User: The target is a phage protein from bacteria, with this sequence: MGIIVNLQEIIEGMDMQFEGTNTYLNRKTGEIISISEEDLRAAEDDDTFEHLPEWHQEAMKVAIDVIENYGDYNRLPTNYDINEYEMMEDFCFTIIDERSKNMLLNAIQGRGAFRRFKDHIYRLGIEKKWYAFREGRYKEIAIDWCKNHNIHWIE

The starting design is a 63-residue minibinder: MRTFFEVHQDIIRTIMRIHRRIRQAGGAGNFSPEALKEYIGLIIELIELIIEQIEVLIDDAKR

Here is the predicted structure of the unmutated complex.
Amino acid sequence: MGIIVNLQEIIEGMDMQFEGTNTYLNRKTGEIISISEEDLRAAEDDDTFEHLPEWHQEAMKVAIDVIENYGDYNRLPTNYDINEYEMMEDFCFTIIDERSKNMLLNAIQGRGAFRRFKDHIYRLGIEKKWYAFREGRYKEIAIDWCKNHNIHWIE
Amino acid sequence: MRTFFEVHQDIIRTIMRIHRRIRQAGGAGNFSPEALKEYIGLIIELIELIIEQIEVLIDDAKR
């Protein structure tokens, strides 16, 4: 058995991902940390860092630890692991009214799917249902991720 | 005094928390009074962390 994590913290990190950063669970501390891709690349390349400001040298020490002790870290699910299009499609199939269902299924075809979907769920008055469905799917992904990495969680 | 890195990580986590609260409500306009109070509390916490980070940077510049 490993550390015990708060599942909501995993979901929080999955749901908002910062461009140019990687987000990890530190398996030894239970902390969620975010490290810039640039710093990770520099750590991989064995660059020297004495010329950097002290605050950046501190960040580089953590980036080096992630590279050198990678087994101590698990990367949180990324946007590539989270298929929001599939979530939209699955949500459409939960709609009982056939006209509304078919309108939404058509709206998510092709370019601009996410914008059209959001517009239609707003007009249909089902935004709360969508966000509840989405929340459930994010929880499922987080739980599966924990299971796959032998991480215990609390809710 | 905490390091720049430590404060920065708390800033990131607080932003993630705020985002999650908005998503759980289905948008910022849908907050119940209780959820709005929690959201405002997180905004205040974020401001305090940003101030702390500025203090850390000022101290680093003096060394």

How does it sit on the target?

Advisor: The structures and binding effects described here all come from computational prediction, with no laboratory measurement behind them.

The binder's first helix supplies most of the interface. At one end, its Phe4 rests on target Trp55, and its Phe5 on target Ile35, Ala59 and Val62. In the middle, binder Ile12, Ile15 and Met16 cover a patch around the target's Met16 and Phe18. Farther along, binder Arg17 and Arg20 form salt bridges with target Glu12 and Glu135, respectively. The end of the second helix lies beside target Glu54. This design is the first template, the one that receives substitutions until a better design replaces it.

User: What happens with Gln9Ser and Arg63Asn together?

Advisor: The design is predicted to bind far worse. In the template, binder Gln9 lies against target Ile33 and hydrogen-bonds to the backbone of Ser34, while binder Arg63 pairs with target Glu54. Shorter, neutral side chains may lose these links, but the variant has no reliable placement, and neither substitution can be blamed alone.

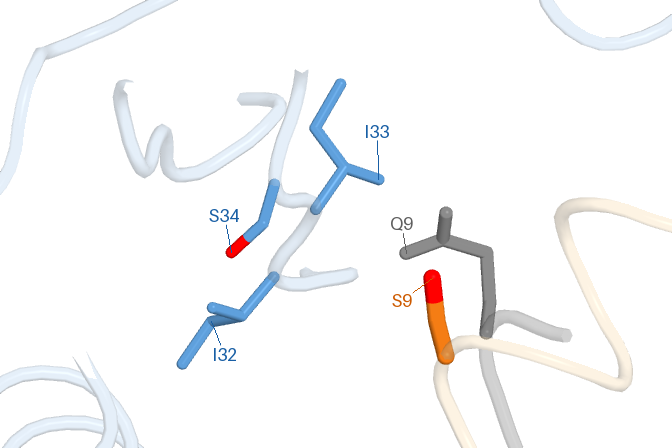
Gln9Ser, with the old side chain in gray, the new one in orange, and target Ile32, Ile33 and Ser34 in blue. These views use one predicted model apiece and draw its polar contacts as dashes; the text goes by what most predictions agree on, which may be fewer bonds.

User: And Asp60Gln, in the second helix?

Advisor: This one is predicted to bind better and becomes the template. Binder Asp60 holds a negative charge near target Glu54. Glutamine instead rests against Glu54 and hydrogen-bonds to target Glu58 and the backbone of Trp55. The backbones of binder Phe4 and Phe5 also gain hydrogen bonds to Glu58. A neutral amide probably suits this acidic patch by removing repulsion and supplying a hydrogen-bond donor.

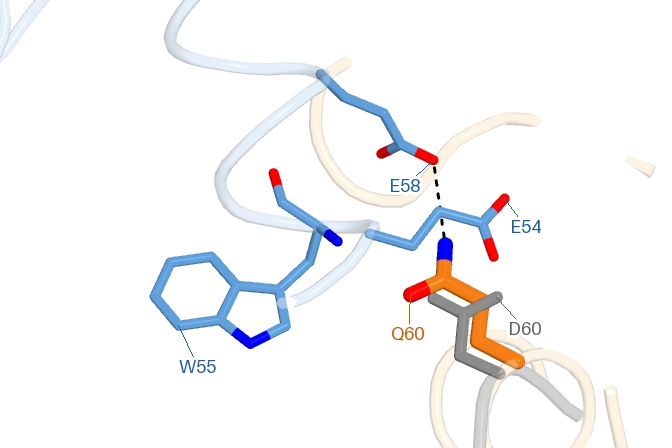
Asp60Gln beside target Glu54, Trp55 and Glu58.

User: What does Ile12Lys do?

Advisor: Predicted binding is far worse. Binder Ile12 sits against target Phe18 and Ser34. Lysine touches target Met16 and Phe18 and hydrogen-bonds to Ser34, but amid other shifts, binder Phe5 loses target Ile35 and Glu58, and binder Ile15 loses target Met16. A long, charged side chain may fit this largely nonpolar patch poorly.

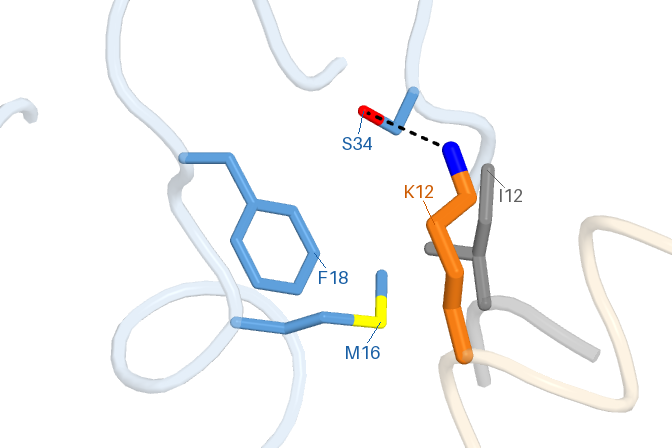
Ile12Lys with target Met16, Phe18 and Ser34.

User: How about Ile12Leu?

Advisor: It too is predicted to bind far worse. Leucine keeps target Phe18 but trades Ser34 for Met16, and binder Phe5 and Ile15 lose the same contacts as with lysine. Charge therefore cannot explain both results. Isoleucine's shape, branched close to the backbone, may be what seats the helix.

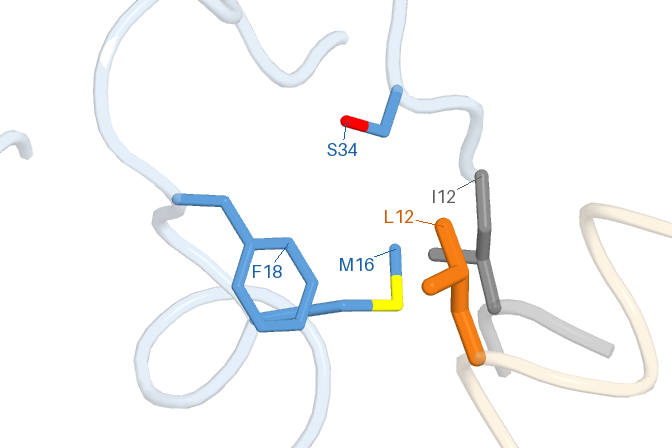
Ile12Leu with target Met16, Phe18 and Ser34.

User: What about Arg17Tyr?

Advisor: The design is predicted to bind far worse. Binder Arg17 lies along target Glu12 and forms a salt bridge with it. The variant cannot be placed with confidence, so its contacts are unknown, but losing the positive charge is a plausible cause.

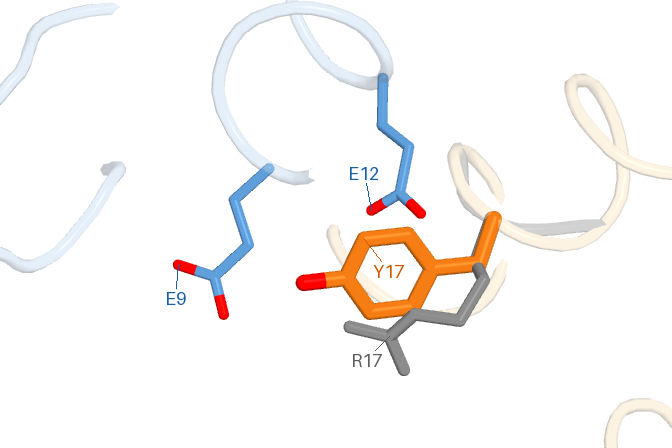
Arg17Tyr laid onto the template's pose, near target Glu9 and Glu12.

User: How does His19Asn fare?

Advisor: Binding is predicted to be far worse. Binder His19 touches target Asp15 and Met16 and hydrogen-bonds to the Asp15 backbone, whereas asparagine makes no lasting contact. The helix's other contacts also shift: binder Phe5 trades target Ile35 for Ile33 and loses its bond to Glu58, and binder Ile12 leaves target Ser34. Which change matters is unclear.

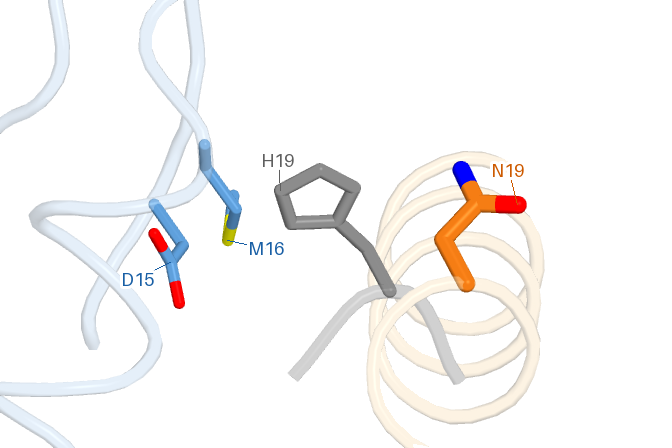
His19Asn beside target Asp15 and Met16.

User: And Met16His on the binder?

Advisor: It is predicted to bind far worse. Binder Met16 lies over target Glu12, Gly13 and Phe18, and no dependable arrangement emerges with histidine. Flexible, nonpolar methionine probably settles into the space above the glycine more easily than a rigid, polar ring can.

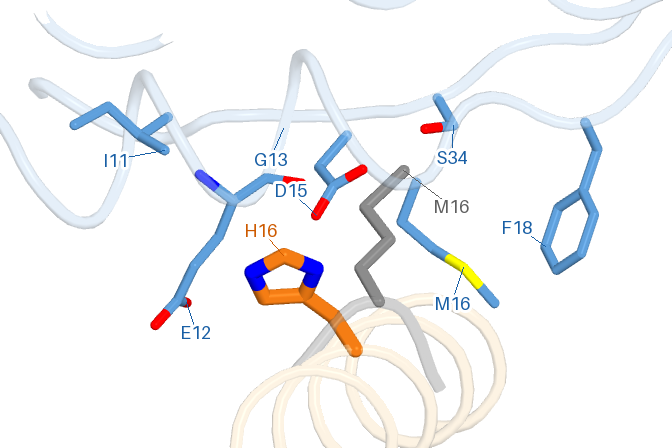
Binder Met16His among target residues including Glu12, Gly13, Met16 and Phe18.

User: What comes of His19Val?

Advisor: Predicted binding is about the same, so the template stays. Like asparagine, valine gives up histidine's contacts with target Asp15 and Met16, with the same losses at binder Phe5 and Ile12. Those contacts thus appear dispensable here, and their loss alone does not explain the asparagine result.

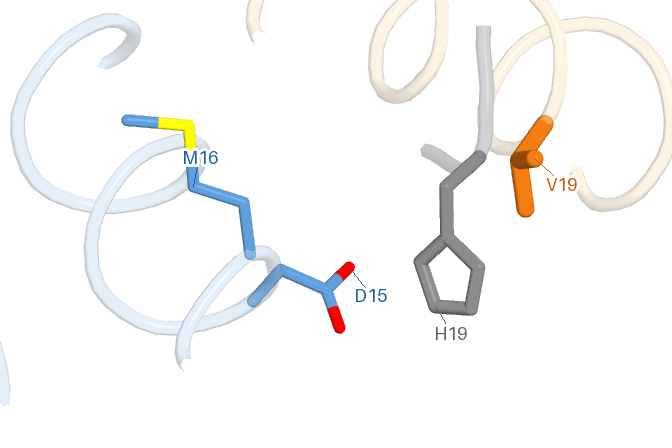
His19Val beside target Asp15 and Met16.

User: What does Arg17Ala do?

Advisor: This design is predicted to bind far worse, and its position on the target is uncertain. Alanine has neither the reach nor the charge to pair with target Glu12. Since a large and a small neutral replacement fare alike, arginine's salt bridge is probably what counts.

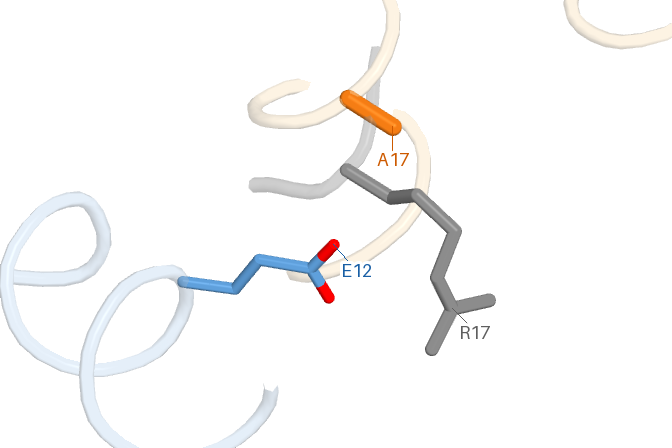
Arg17Ala opposite target Glu12.

User: And His19Lys?

Advisor: The prediction is far worse binding. Lysine keeps no steady hold on target Asp15 or Met16, even though its charge could complement the aspartate. The shifts elsewhere match those with valine, so the contacts do not explain why only valine is tolerated among these replacements.

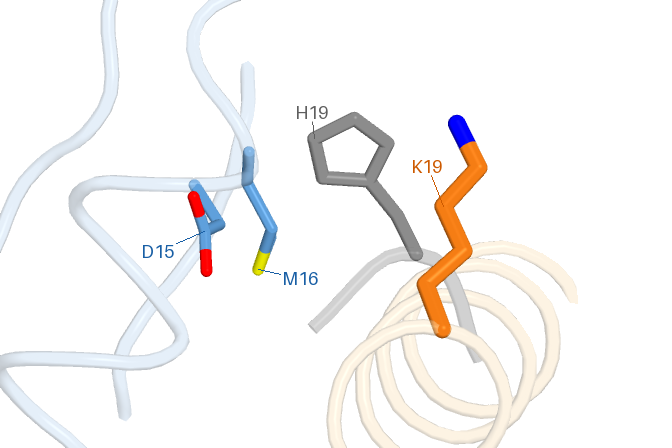
His19Lys beside target Asp15 and Met16.

User: How about Arg23Gln?

Advisor: It is predicted to bind better, and the template now carries Gln23 along with Gln60. Binder Arg23 forms a salt bridge with target Glu84 but also sits near the positively charged target Arg134. Glutamine gives up the bridge and hydrogen-bonds to Arg134. Turning a repelling neighbour into a partner seems to outweigh the loss.

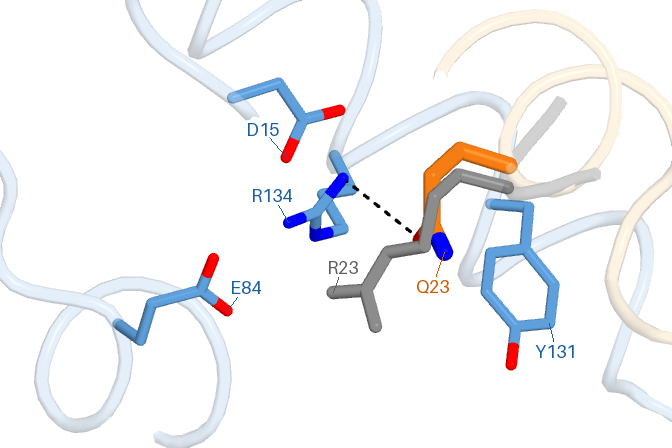
Arg23Gln with target Asp15, Glu84, Tyr131 and Arg134.

User: What happens with Arg13Asp plus Arg20His?

Advisor: The pair is predicted to bind far worse, with no trustworthy model of the complex. In the template, binder Arg13 hydrogen-bonds to the backbone of target Ile32. Binder Arg20 touches target Ile11 and Glu12 and bridges to Asp15 and Glu135, though it lies near Arg134. Removing both positive charges and adding a negative one may be costly against this acidic surface, but the two effects cannot be separated.

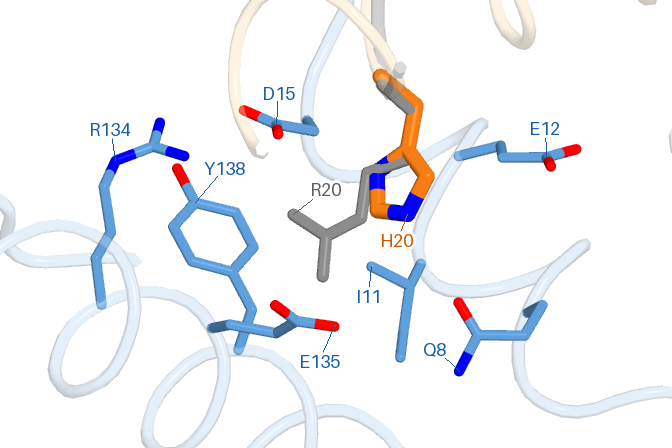
Arg20His laid onto the template's pose, with target residues including Glu12, Asp15, Arg134 and Glu135.

User: And Arg20Ser with Gly26Arg?

Advisor: This design is predicted to bind better, and both substitutions enter the template. Binder Ser20 gives up arginine's salt bridges and its closeness to target Arg134, keeps touching Glu12, and hydrogen-bonds to Gln8. Binder Gly26 only grazes target Tyr131, whereas Arg26 lies against it and hydrogen-bonds to it.

Meanwhile, binder Gln23 and Gln24 lose their bonds to target Arg134 and Glu135, and binder Ile15 leaves target Phe18. The new contacts and reduced repulsion may together repay these losses, though neither substitution can take the credit from this design alone.

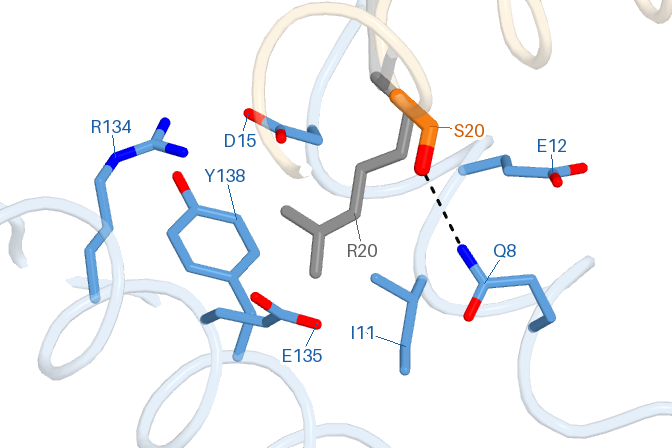
Arg20Ser with target residues including Gln8, Glu12, Asp15, Arg134 and Glu135.

User: What does Arg26Asn do?

Advisor: It is predicted to bind worse, so Arg26 stays. Asparagine still touches target Tyr131 but lacks the hydrogen bond, while binder Ile15 regains target Phe18. With Ser20 unchanged, this suggests that arginine contributes in its own right, perhaps because its length allows both packing and hydrogen bonding.

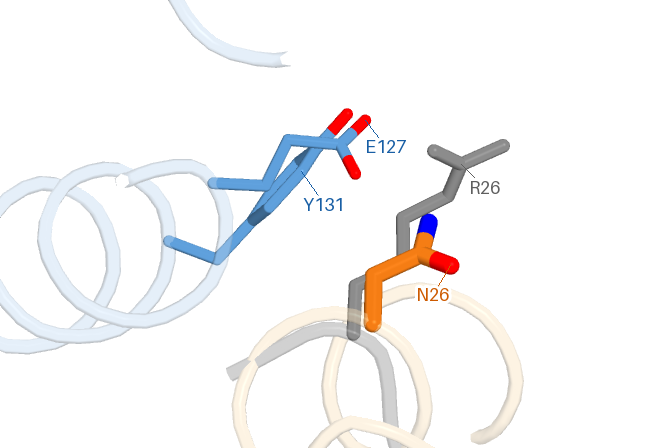
Arg26Asn near target Glu127 and Tyr131.

User: How does Phe4Tyr compare?

Advisor: It is predicted to bind about equally well, and the template keeps Phe4. Either ring rests on target Trp55, and the backbone hydrogen bond to target Glu58 persists. The added hydroxyl appears to find no partner and cause no clash.

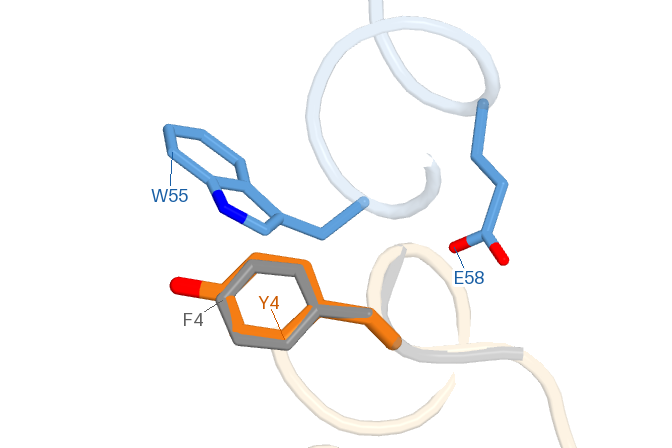
Phe4Tyr beside target Trp55 and Glu58.

User: And Phe5Val?

Advisor: Predicted binding is essentially unchanged, and the template keeps Phe5. The smaller valine loses target Ile35 and Val62, but retains Ala59 and rests against Glu58, to which its backbone still bonds. Binder Thr3 leaves Glu58, while binder Arg13 and Gln60 gain packing against target Ile32 and Trp55, respectively, which may compensate.

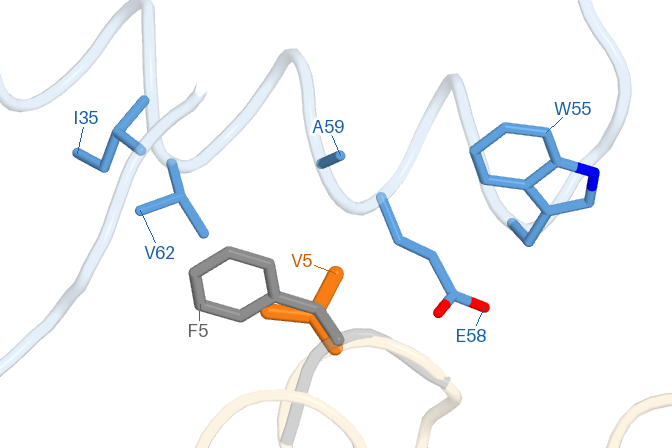
Phe5Val with target Ile35, Trp55, Glu58, Ala59 and Val62.

User: Which design is best overall?

Advisor: The one carrying Arg20Ser, Arg23Gln, Gly26Arg and Asp60Gln, which is predicted to bind far better than the start. Its confidently modelled interface also includes a salt bridge from binder Arg21 to target Glu12, and binder Leu57 against target Trp55.

Its sequence is: MRTFFEVHQDIIRTIMRIHSRIQQARGAGNFSPEALKEYIGLIIELIELIIEQIEVLIDQAKR

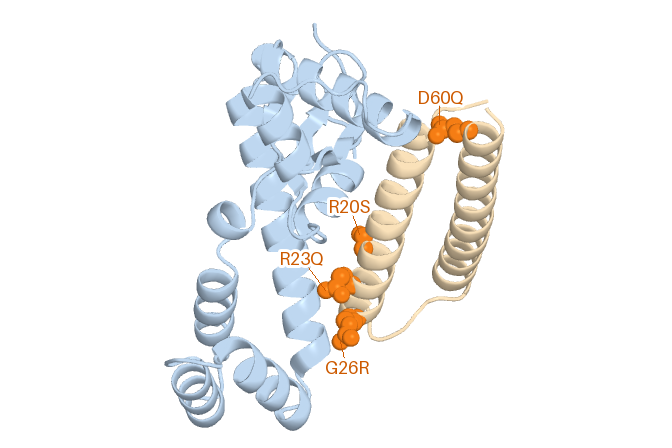
The whole final complex, with the target in pale blue, the binder in pale orange, and side chains that differ from the start as orange spheres.

User: What does this target want from a binder?

Advisor: The predictions favor a closely fitted nonpolar centre, with binder Ile12 and Met16 against target Phe18, and a positive Arg17 facing target Glu12. Around that centre, they favor neutral hydrogen-bonding side chains where like charges would otherwise meet: binder Gln60 by target Glu54, and binder Gln23 by target Arg134. They also favor a long Arg26 reaching target Tyr131, in combination with a small, polar Ser20.

There is some freedom elsewhere on the binder, since position 4 accepts phenylalanine or tyrosine, position 5 phenylalanine or valine, and position 19 histidine or valine. The predictions argue against leucine or lysine at 12, histidine at 16, tyrosine or alanine at 17, and asparagine or lysine at 19. They also favor keeping binder Gln9, Arg13 and Arg63, although that evidence comes only from paired substitutions.